Researcher: Which surface does this minibinder cover on the bacterial 2-nitropropane dioxygenase NPD? Here are the starting sequences.

Target: MAAPMFLVSGPDMVLAACRSGVIGSFPGPNCRTIEDVEAWMKTICEALTEEDAPWAYNMVCHSSYPRFDAELELVKKYQPPIVITALGGPQRVVEAVHSYGGLVFADVNSVQFAAKAAATGVDGLVLVCAGAGGHTGMVANVAFIEAVRQFFDGIIAVAGGISTGRGIRAAEAMGADLAYMGTAFIPAEESLAHPDYKDMVVRSGASDIVVSASVTGVPASWLKESLRRSGLDPENLPEKGKVQFDDPSQILKGWKDVWSAGQGVGAVNAVEPLGSIVARLAREYTTHELGAVSPPHGLERSARDERPGA

Binder: MPTREEKREAVDLVYEAARAKGLRVLEVNADVGPKGNLRVRYRTDREEAPIEAKLYILRFFLRYIR

The predicted pose of the binder on its target:
């Protein structure tokens, strides 16, 4: 599943993902106006068929988000197969989405939030684990999945450090149904990411990531180089930024200036068509082939990648 | 309203996915769920929650049964 990413995920990326057999998604805040939300939903609905993978709309559900009701009316009209809830409880959308036969997934970053979301009748949970890009989590993926499976039998999508087909296979072995992947798709040709952002991802490794709340007020994973480019010191960040959910431009504040990636960034080595990314992930998943990983800064390439595909 | 043909396709999808994964289907039921959509309940070697959605959505997710 291609994760919804601020200032990265647009209609072309959603279409490319769904046509490649993976769930594509976009977040409402990527659209400056409600008219743009409608235009993107209409474009996606008109271009996809029931033979394509389902697409997902990502909704901000915080009580202070003023565009919620207008976005919910568009959800009822365009009927996204999947609605992913973030930054607030899923209870506000479950009835509406289920009424048209769609599914609701809730983004959660703690076992307590997972239990609370499960009680609302969601069909799936997105477990935002340690190592995830964007708004990240602190719980290790194996532990989070095991804890949640004690009380939740629905769909589990797991996020955190997954950028290879072997990583997808590991997620499945741990008891997840889906890998929730953002970082691997940032340098897709169909991505809205700035060319400099795509290039930075391609040349970065796991040691280039720092988790901080100083940019948005909520812990998120940032590329250290993008912090330096914005005049911030990754080793000496302010304690906390301010969180604001009062319109889409305020939600995106900081994300234009500082670029996010997860700890799986070291496996992302090229700007290429999204279909090519999916084809490589599928090959790696089926052949046990290890994806190429960029070495950490200050280390040369090693024999750690010593099992070449047949 | 789910049709008889849609219910049968959903059952067939469960058996196809189970065969591909080497899982044994112990029970399968496809009916109209409480929200008026197609609801599929199945049981294999693992616990499953019922899933209720439009058939084209179920077609995707039933391929990945547990």
């Amino acid at each position: 599943m291609a994760a919804p990413m601020f200032l990265v995920s647009g209609p072309d990326m959603v279409l490319a993902a769904c046509r490649s057999g993976v769930i594509g998604s976009f977040p409402g805040p990527n659209c400056r106006t409600i008219e743009d939300v409608e235009a993107w939903m209409k474009t996606i609905c008109e271009a996809l068929t029931e033979e394509d993978a389902p697409w997902a709309y990502n909704m901000v559900c915080h009580s202070s988000y003023p565009r919620f009701d207008a976005e919910l009316e568009l959800v009822k009209k365009y009927q996204p197969p999947i609605v992913i809830t973030a930054l607030g409880g899923p209870q506000r959308v479950v009835e509406a989405v289920h009424s048209y036969g769609g599914l609701v997934f809730a983004d959660v970053n703690s076992v307590q939030f997972a239990a609370k979301a499960a009680a609302t009748g969601v069909d799936g949970l997105v477990l935002v684990c340690a190592g995830a890009g964007g708004h990240t989590g602190m719980v290790a993926n194996v532990a989070f999945i095991e804890a949640v499976r004690q009380f939740f039998d629905g769909i589990i999508a797991v996020a955190g450090g997954i950028s290879t087909g072997r990583g997808i296979r590991a997620a499945e072995a741990m008891g997840a149904d889906l890998a929730y992947m953002g970082t691997a798709f940032i340098p897709a040709e169909e991505s809205l990411a700035h060319p400099d952002y795509k290039d930075m991802v391609v040349r970065s490794g796991a040691s280039d990531i720092v988790v901080s709340a100083s940019v948005t007020g909520v812990p998120a994973s940032w590329l250290k180089e993008s912090l330096r480019r914005s005049g911030l010191d990754p080793e000496n960040l302010p304690e906390k930024g301010k969180v604001q959910f009062d319109d889409p431009s305020q939600i995106l504040k900081g994300w234009k200036d500082v670029w996010s990636a997860g700890q799986g960034v070291g496996a992302v080595n090229a700007v290429e068509p999204l279909g090519s990314i999916v084809a490589r992930l599928a090959r790696e998943y089926t052949t046990h082939e290890l994806g190429a990983v960029s070495p950490p800064h200050g280390l040369e390439r090693s024999a750690r990648d010593e099992r070449p595909g047949a | 309203m789910p049709t008889r043909e849609e219910k049968r396709e959903a059952v067939d999808l469960v058996y196809e996915a189970a065969r591909a994964k080497g899982l044994r289907v112990l029970e399968v039921n496809a009916d109209v769920g409480p929200k008026g959509n197609l609801r599929v309940r199945y049981r294999t070697d693992r616990e499953e929650a019922p899933i209720e959605a439009k058939l084209y959505i179920l077609r995707f997710f039933l391929r990945y049964i547990r």

Modeller: It covers hydrophobic strand residues, including the target's Ile82, Leu103 and Ile155, and the loops and helix ends around them. The binder's second helix lays Tyr56, Ile57, Phe60 and Phe61 across this patch. At the edges, its Lys35 and Asn37 meet the target's His98, and its Arg66 pairs with the target's Asp177. All structures and binding outcomes here are computed, and none is measured.

Researcher: Mutations are in the binder, each round compared with the baseline, the best design so far. What happens with Ala53Ser and Tyr56Arg?

Modeller: The pair is predicted to weaken binding, so the baseline stays. The binder's Ala53, on its third strand, rested against the target's Leu103, and Tyr56 against the target's Glu50 and Pro81. The variant has no reliable placement. Both replacements are more polar and may suit those contacts less well, but their effects cannot be separated.

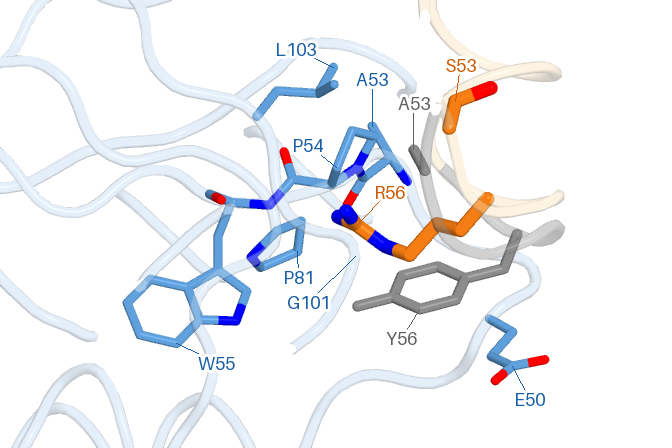
Ala53Ser and Tyr56Arg are overlaid on the earlier pose near the target's Glu50, Pro81 and Leu103, with old side chains gray, new ones orange and target residues blue. In every panel, a dashed line is a polar contact in that particular model; some don't hold up in repeat predictions, and the text doesn't count them.

Researcher: What does Pro50Val do?

Modeller: It is predicted to boost binding greatly and joins the baseline. Neither residue at this third-strand position makes lasting contact with the target, though the pose shifts. Contacts don't explain the gain. Valine favors strands and has the backbone NH that proline lacks, so it may support the binder's own sheet.

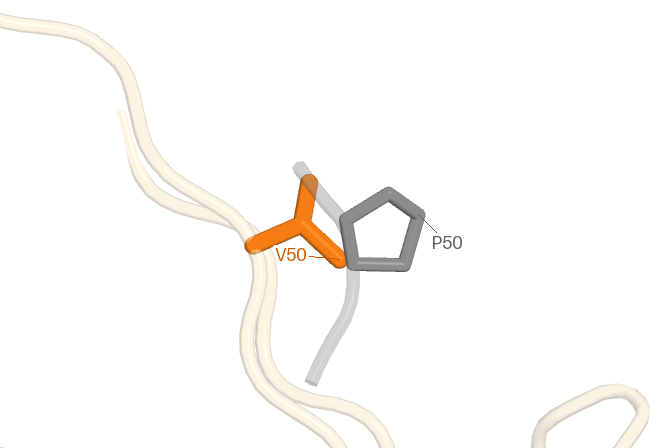
Pro50Val is shown, with no target residue near enough to draw.

Researcher: How about Glu52Val with Arg66Gln?

Modeller: The modelled interface deteriorates sharply, and neither is kept. The binder's Glu52, also on the third strand, only grazed the target's Leu103 and Asp123. Its terminal Arg66 formed a salt bridge with the target's Asp177 and a hydrogen bond to the Ala176 backbone, despite the like-charged Arg149 nearby. Neutral glutamine cannot form that bridge, which may help explain why no dependable pose emerges, though valine could contribute.

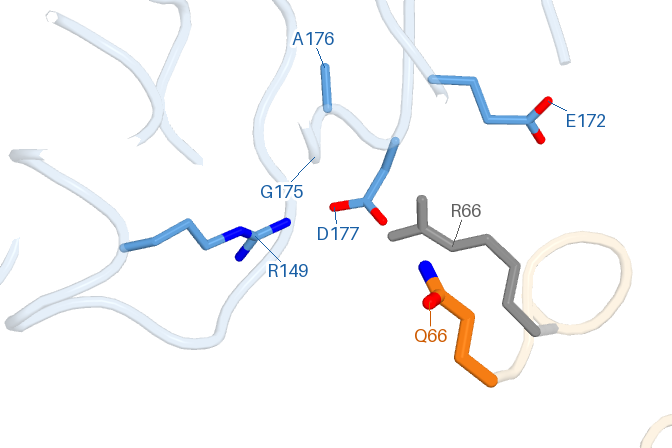
Arg66Gln is shown near the target's Arg149, Ala176 and Asp177.

Researcher: And Lys35Asn with Lys54Asn, both in loops?

Modeller: Predicted binding is improved, and both carry forward. Position 35 stays against the target's His98, trading a salt bridge with Asp123 for a hydrogen bond to that histidine. Position 54 keeps its packing and backbone pairing with the target's Gly101, and replaces packing on Tyr100 with a hydrogen bond to its backbone. Short amides seem to suit this edge, though neither is tested alone. As the pose shifts, the binder's Ile51 leaves the target's Leu103, while Tyr56 gains contact with the target's Pro54 and hydrogen bonds to the backbone of its Asp52 and Ala53.

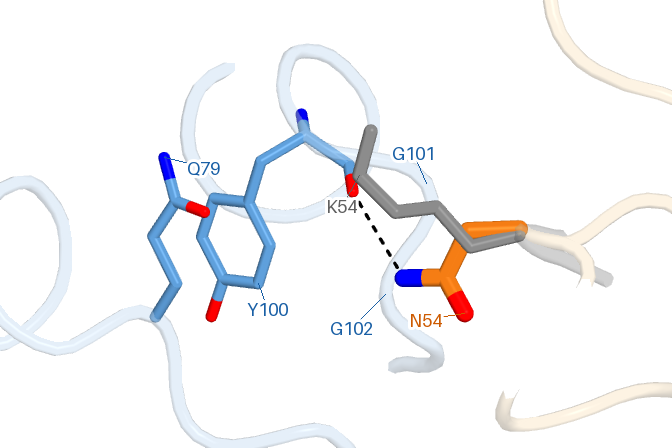
Lys54Asn is shown beside the target's Tyr100, Gly101 and Gly102.

Researcher: What comes of Ile51Lys and Ala53Leu on the third strand?

Modeller: They are predicted to diminish binding greatly and are dropped. Position 51 has no stable target contact before or after. The binder's Ala53 sat against the target's Leu103, whereas leucine only brushes Leu103 and Gly101. The pose shifts, costing the binder's Asn54 its bond to the target's Tyr100, and Phe61 its contact with the target's Ile82. Leucine may be too bulky here, but the lysine could also be responsible.

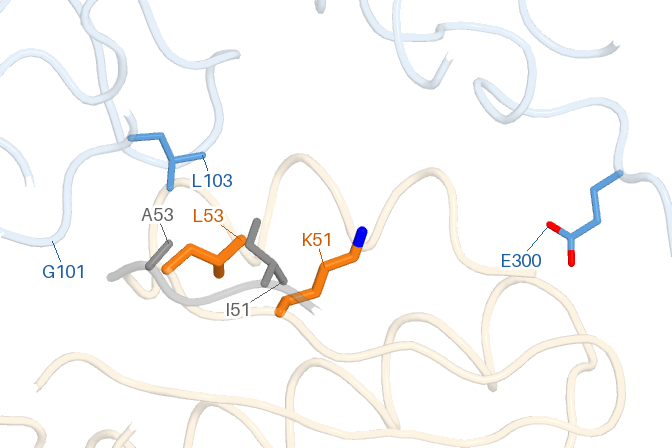
Ala53Leu and Ile51Lys are shown with the target's Gly101, Leu103 and Glu300.

Researcher: What about Asn35Lys with Tyr56Arg?

Modeller: That variant is far inferior by the score and is set aside. The binder docks differently. Position 35 leaves the target's His98 for a salt bridge with Asp177, close to the like-charged Arg149. Position 56 abandons the target's Glu50, Pro54 and Pro81 for His98 and a salt bridge with Asp123. The new charge pairs apparently cannot make up for the original fit.

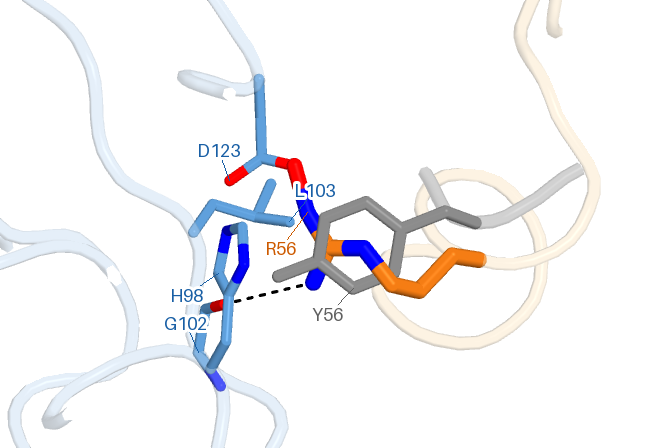
Tyr56Arg is shown near the target's His98, Gly102 and Asp123, with the old binder overlaid on the new pose.

Researcher: How do Phe60Glu and Ile65Phe fare?

Modeller: Predicted binding is greatly reduced, so the baseline stands. The binder's Phe60 nestled against the target's Ile23, Ala53 and Pro54, while Ile65, in the tail, had no regular partner. The variant finds no convincing pose. Burying a carboxylate among nonpolar groups is costly, making glutamate the likelier cause, although the pair cannot prove it.

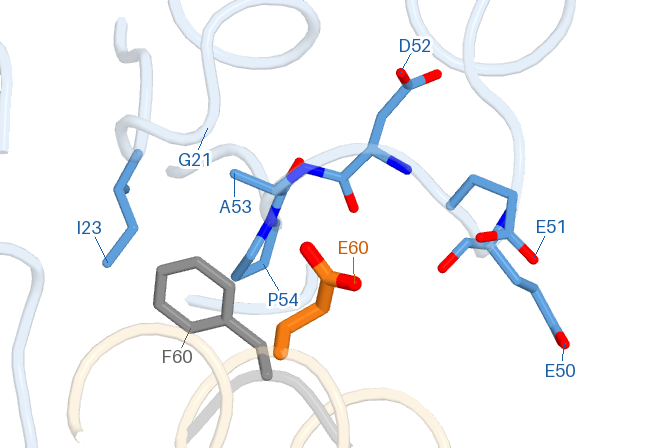
Phe60Glu is overlaid on the earlier pose near the target's Ile23, Ala53 and Pro54.

Researcher: And Tyr56Lys alone?

Modeller: It is predicted to weaken binding severely and is not retained. Tyrosine lay against the target's Glu50, Pro54 and Pro81 while hydrogen bonding to the backbone of its Asp52 and Ala53. With lysine, the binder's placement becomes uncertain. Prolines stack well against aromatic rings, and a flexible charged chain probably cannot supply that broad face.

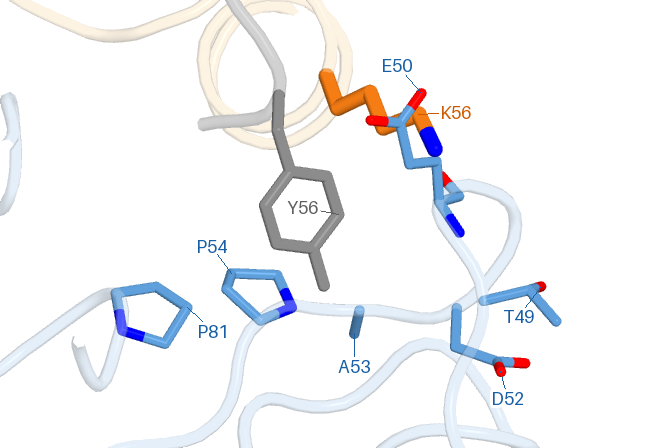
Tyr56Lys is overlaid on the earlier pose among the target's Glu50, Asp52, Pro54 and Pro81.

Researcher: What does Phe60Thr do?

Modeller: The modelled interface deteriorates greatly, and phenylalanine stays. Threonine keeps contact with the target's Pro54 but loses its Ile23 and Ala53. The pose shifts, and the binder's Asn35 and Arg66 lose their hydrogen bonds to the target's His98 and Ala176, respectively. This single mutation suggests that a large nonpolar side chain here helps seat the whole binder.

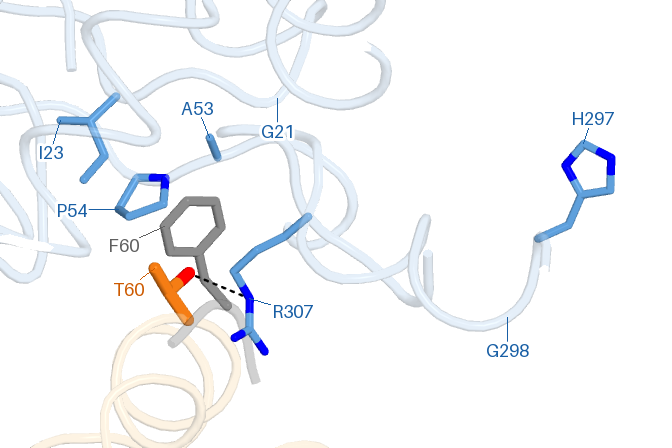
Phe60Thr is shown near the target's Ile23, Ala53 and Pro54.

Researcher: How about Glu47Gly with Ile51Leu, both on the third strand?

Modeller: They are predicted to strengthen binding, and both enter the baseline. Neither old residue had a persistent target contact, nor does the glycine, but leucine reaches the target's Leu103. With a shift in pose, the binder's Arg66 leaves the target's Glu172 and Ala176 and hydrogen bonds to the backbone of Asp153 and Gly154. Leucine's different branching may fit the hydrophobic patch better, though the credit cannot be divided.

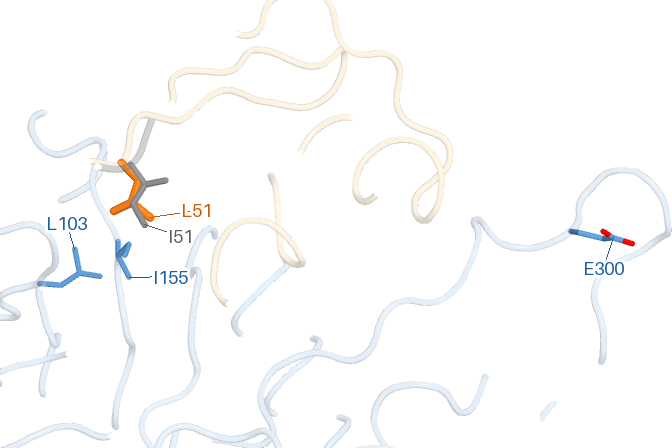
Ile51Leu is shown with the target's Leu103, Ile155 and Glu300.

Researcher: What happens with Tyr56Lys and Tyr64Trp?

Modeller: Predicted binding is sharply reduced, and both are discarded. Lysine replaces the tyrosine's packing and backbone bonds with no lasting contact, and position 64, in the tail, has none either way. The shifted binder also loses Leu51 against the target's Leu103, an Asn54 bond to its Gly101, and the Arg59 salt bridge with its Glu50. Losing Tyr56 could be enough to explain this.

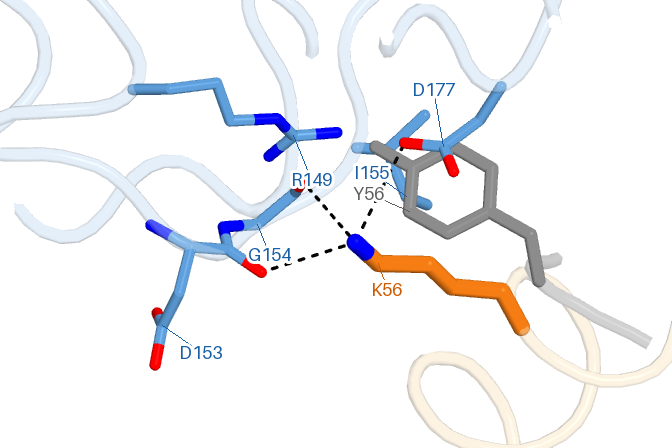
Tyr56Lys is shown with the target's Arg149, Asp153 and Asp177, with the old binder overlaid on the new pose.

Researcher: And Asn54Lys with Tyr56Arg?

Modeller: This pair is predicted to diminish binding substantially, leaving the baseline as it is. The binder's Asn54 bonded to the backbone of the target's Tyr100 and Gly101, and Tyr56 lay against the two prolines. In a different pose, lysine pairs with the target's Asp153 and arginine with its Asp123. Added positive charge may draw the binder toward other acidic partners.

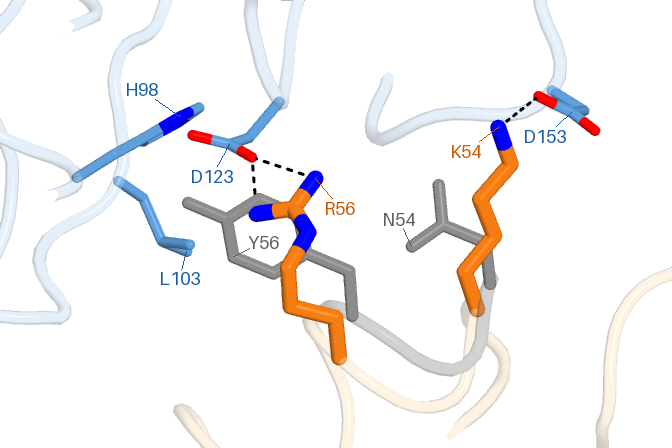
Tyr56Arg and Asn54Lys are shown near the target's Asp123 and Asp153, with the old binder overlaid on the new pose.

Researcher: What about Phe60His with Arg66Trp?

Modeller: The result is far inferior by the score, and neither carries forward. Histidine keeps the target's Pro54 and bonds to the backbone of its Glu50 and Asp52, but loses its Ile23 and Ala53. Tryptophan gives up arginine's salt bridge and backbone bonds, merely skimming the target's Glu172 and Asp177. The pose shifts, bringing the binder's Phe61 onto the target's Ile23 and Phe105 but loosening contacts at the target's His98 and Gly101. Either the more polar ring or the lost charge could be at fault.

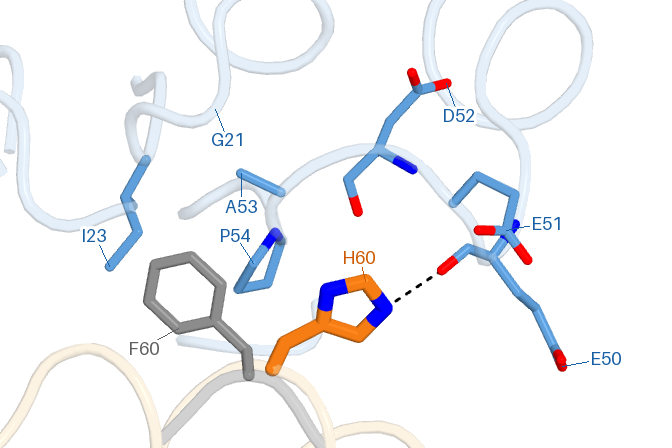
Phe60His is shown among the target's Ile23, Glu50, Asp52 and Pro54.

Researcher: How does Tyr56Lys alone fare on the present baseline?

Modeller: Again the modelled interface deteriorates greatly, so tyrosine remains. The binder adopts another pose, with lysine hydrogen bonding to the target's His98 and pairing with its Asp123, far from the tyrosine's site. Even when lysine finds partners, they seem a poor substitute for the ring and its backbone bonds.

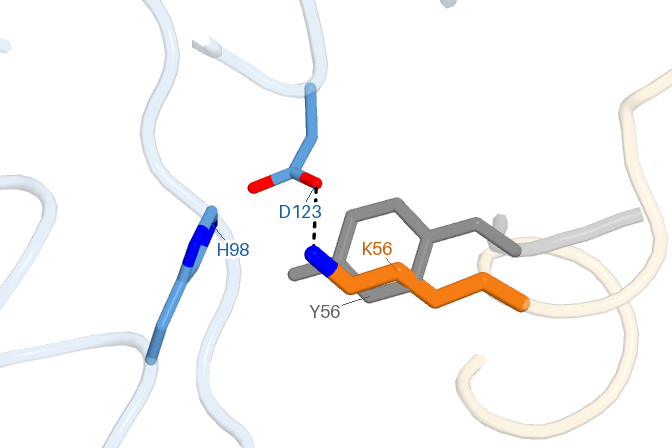
Tyr56Lys is shown near the target's His98 and Asp123, with the old binder overlaid on the new pose.

Researcher: What does Asn37Leu do on the second strand?

Modeller: Predicted binding is reduced, and asparagine is kept. Leucine still rests on the target's Gly101, but its side chain cannot make the hydrogen bond to the His98 backbone. The binder's Asn35 also loses its hold on His98, suggesting that the two amides work together.

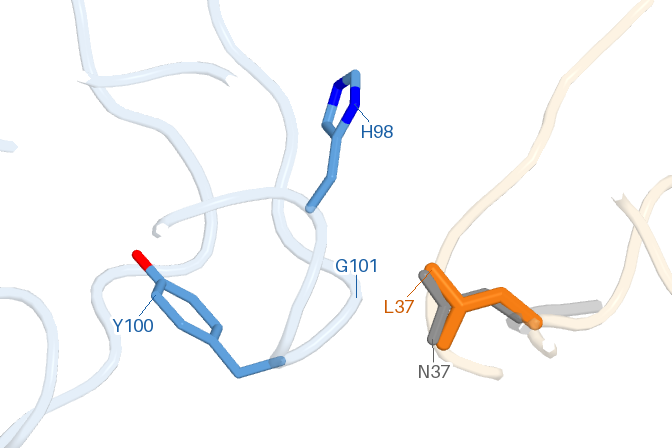
Asn37Leu is shown beside the target's His98, Tyr100 and Gly101.

Researcher: Which design is best overall?

Modeller: The one carrying Lys35Asn, Glu47Gly, Pro50Val, Ile51Leu and Lys54Asn. Its predicted binding is greatly improved over the start, and its interface is modelled with confidence.

Final binder: MPTREEKREAVDLVYEAARAKGLRVLEVNADVGPNGNLRVRYRTDRGEAVLEANLYILRFFLRYIR

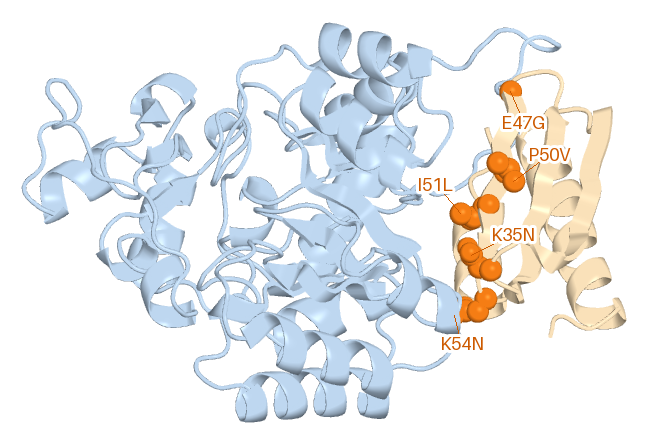
The whole final complex shows the target in pale blue and the binder in pale orange, with side chains that differ from the start as orange spheres.

Researcher: So what does this target want from a binder?

Modeller: The predictions favor a nonpolar center with a polar rim. The clearest preferences are the binder's Tyr56, against the target's Pro54, Pro81 and nearby backbone, and Phe60, against the target's Ile23, Ala53 and Pro54. The binder's Leu51, Ile57 and Phe61 cover the target's Leu103 and its neighbors, though the latter two are never varied. Behind the interface, valine is favored over proline at binder position 50.

At the rim, the predictions favor asparagines at 35, 37 and 54, hydrogen bonding along the target's His98 to Gly101 stretch. The binder's Arg59 and Arg66 pair with the target's Glu50 and Asp177, with less direct evidence of their worth.

They disfavor lysine or arginine at 56, small or polar residues at 60, and leucine at 37. More tentatively, since the evidence comes from paired mutations, they argue against replacing the binder's small Ala53 or removing the charge at 66.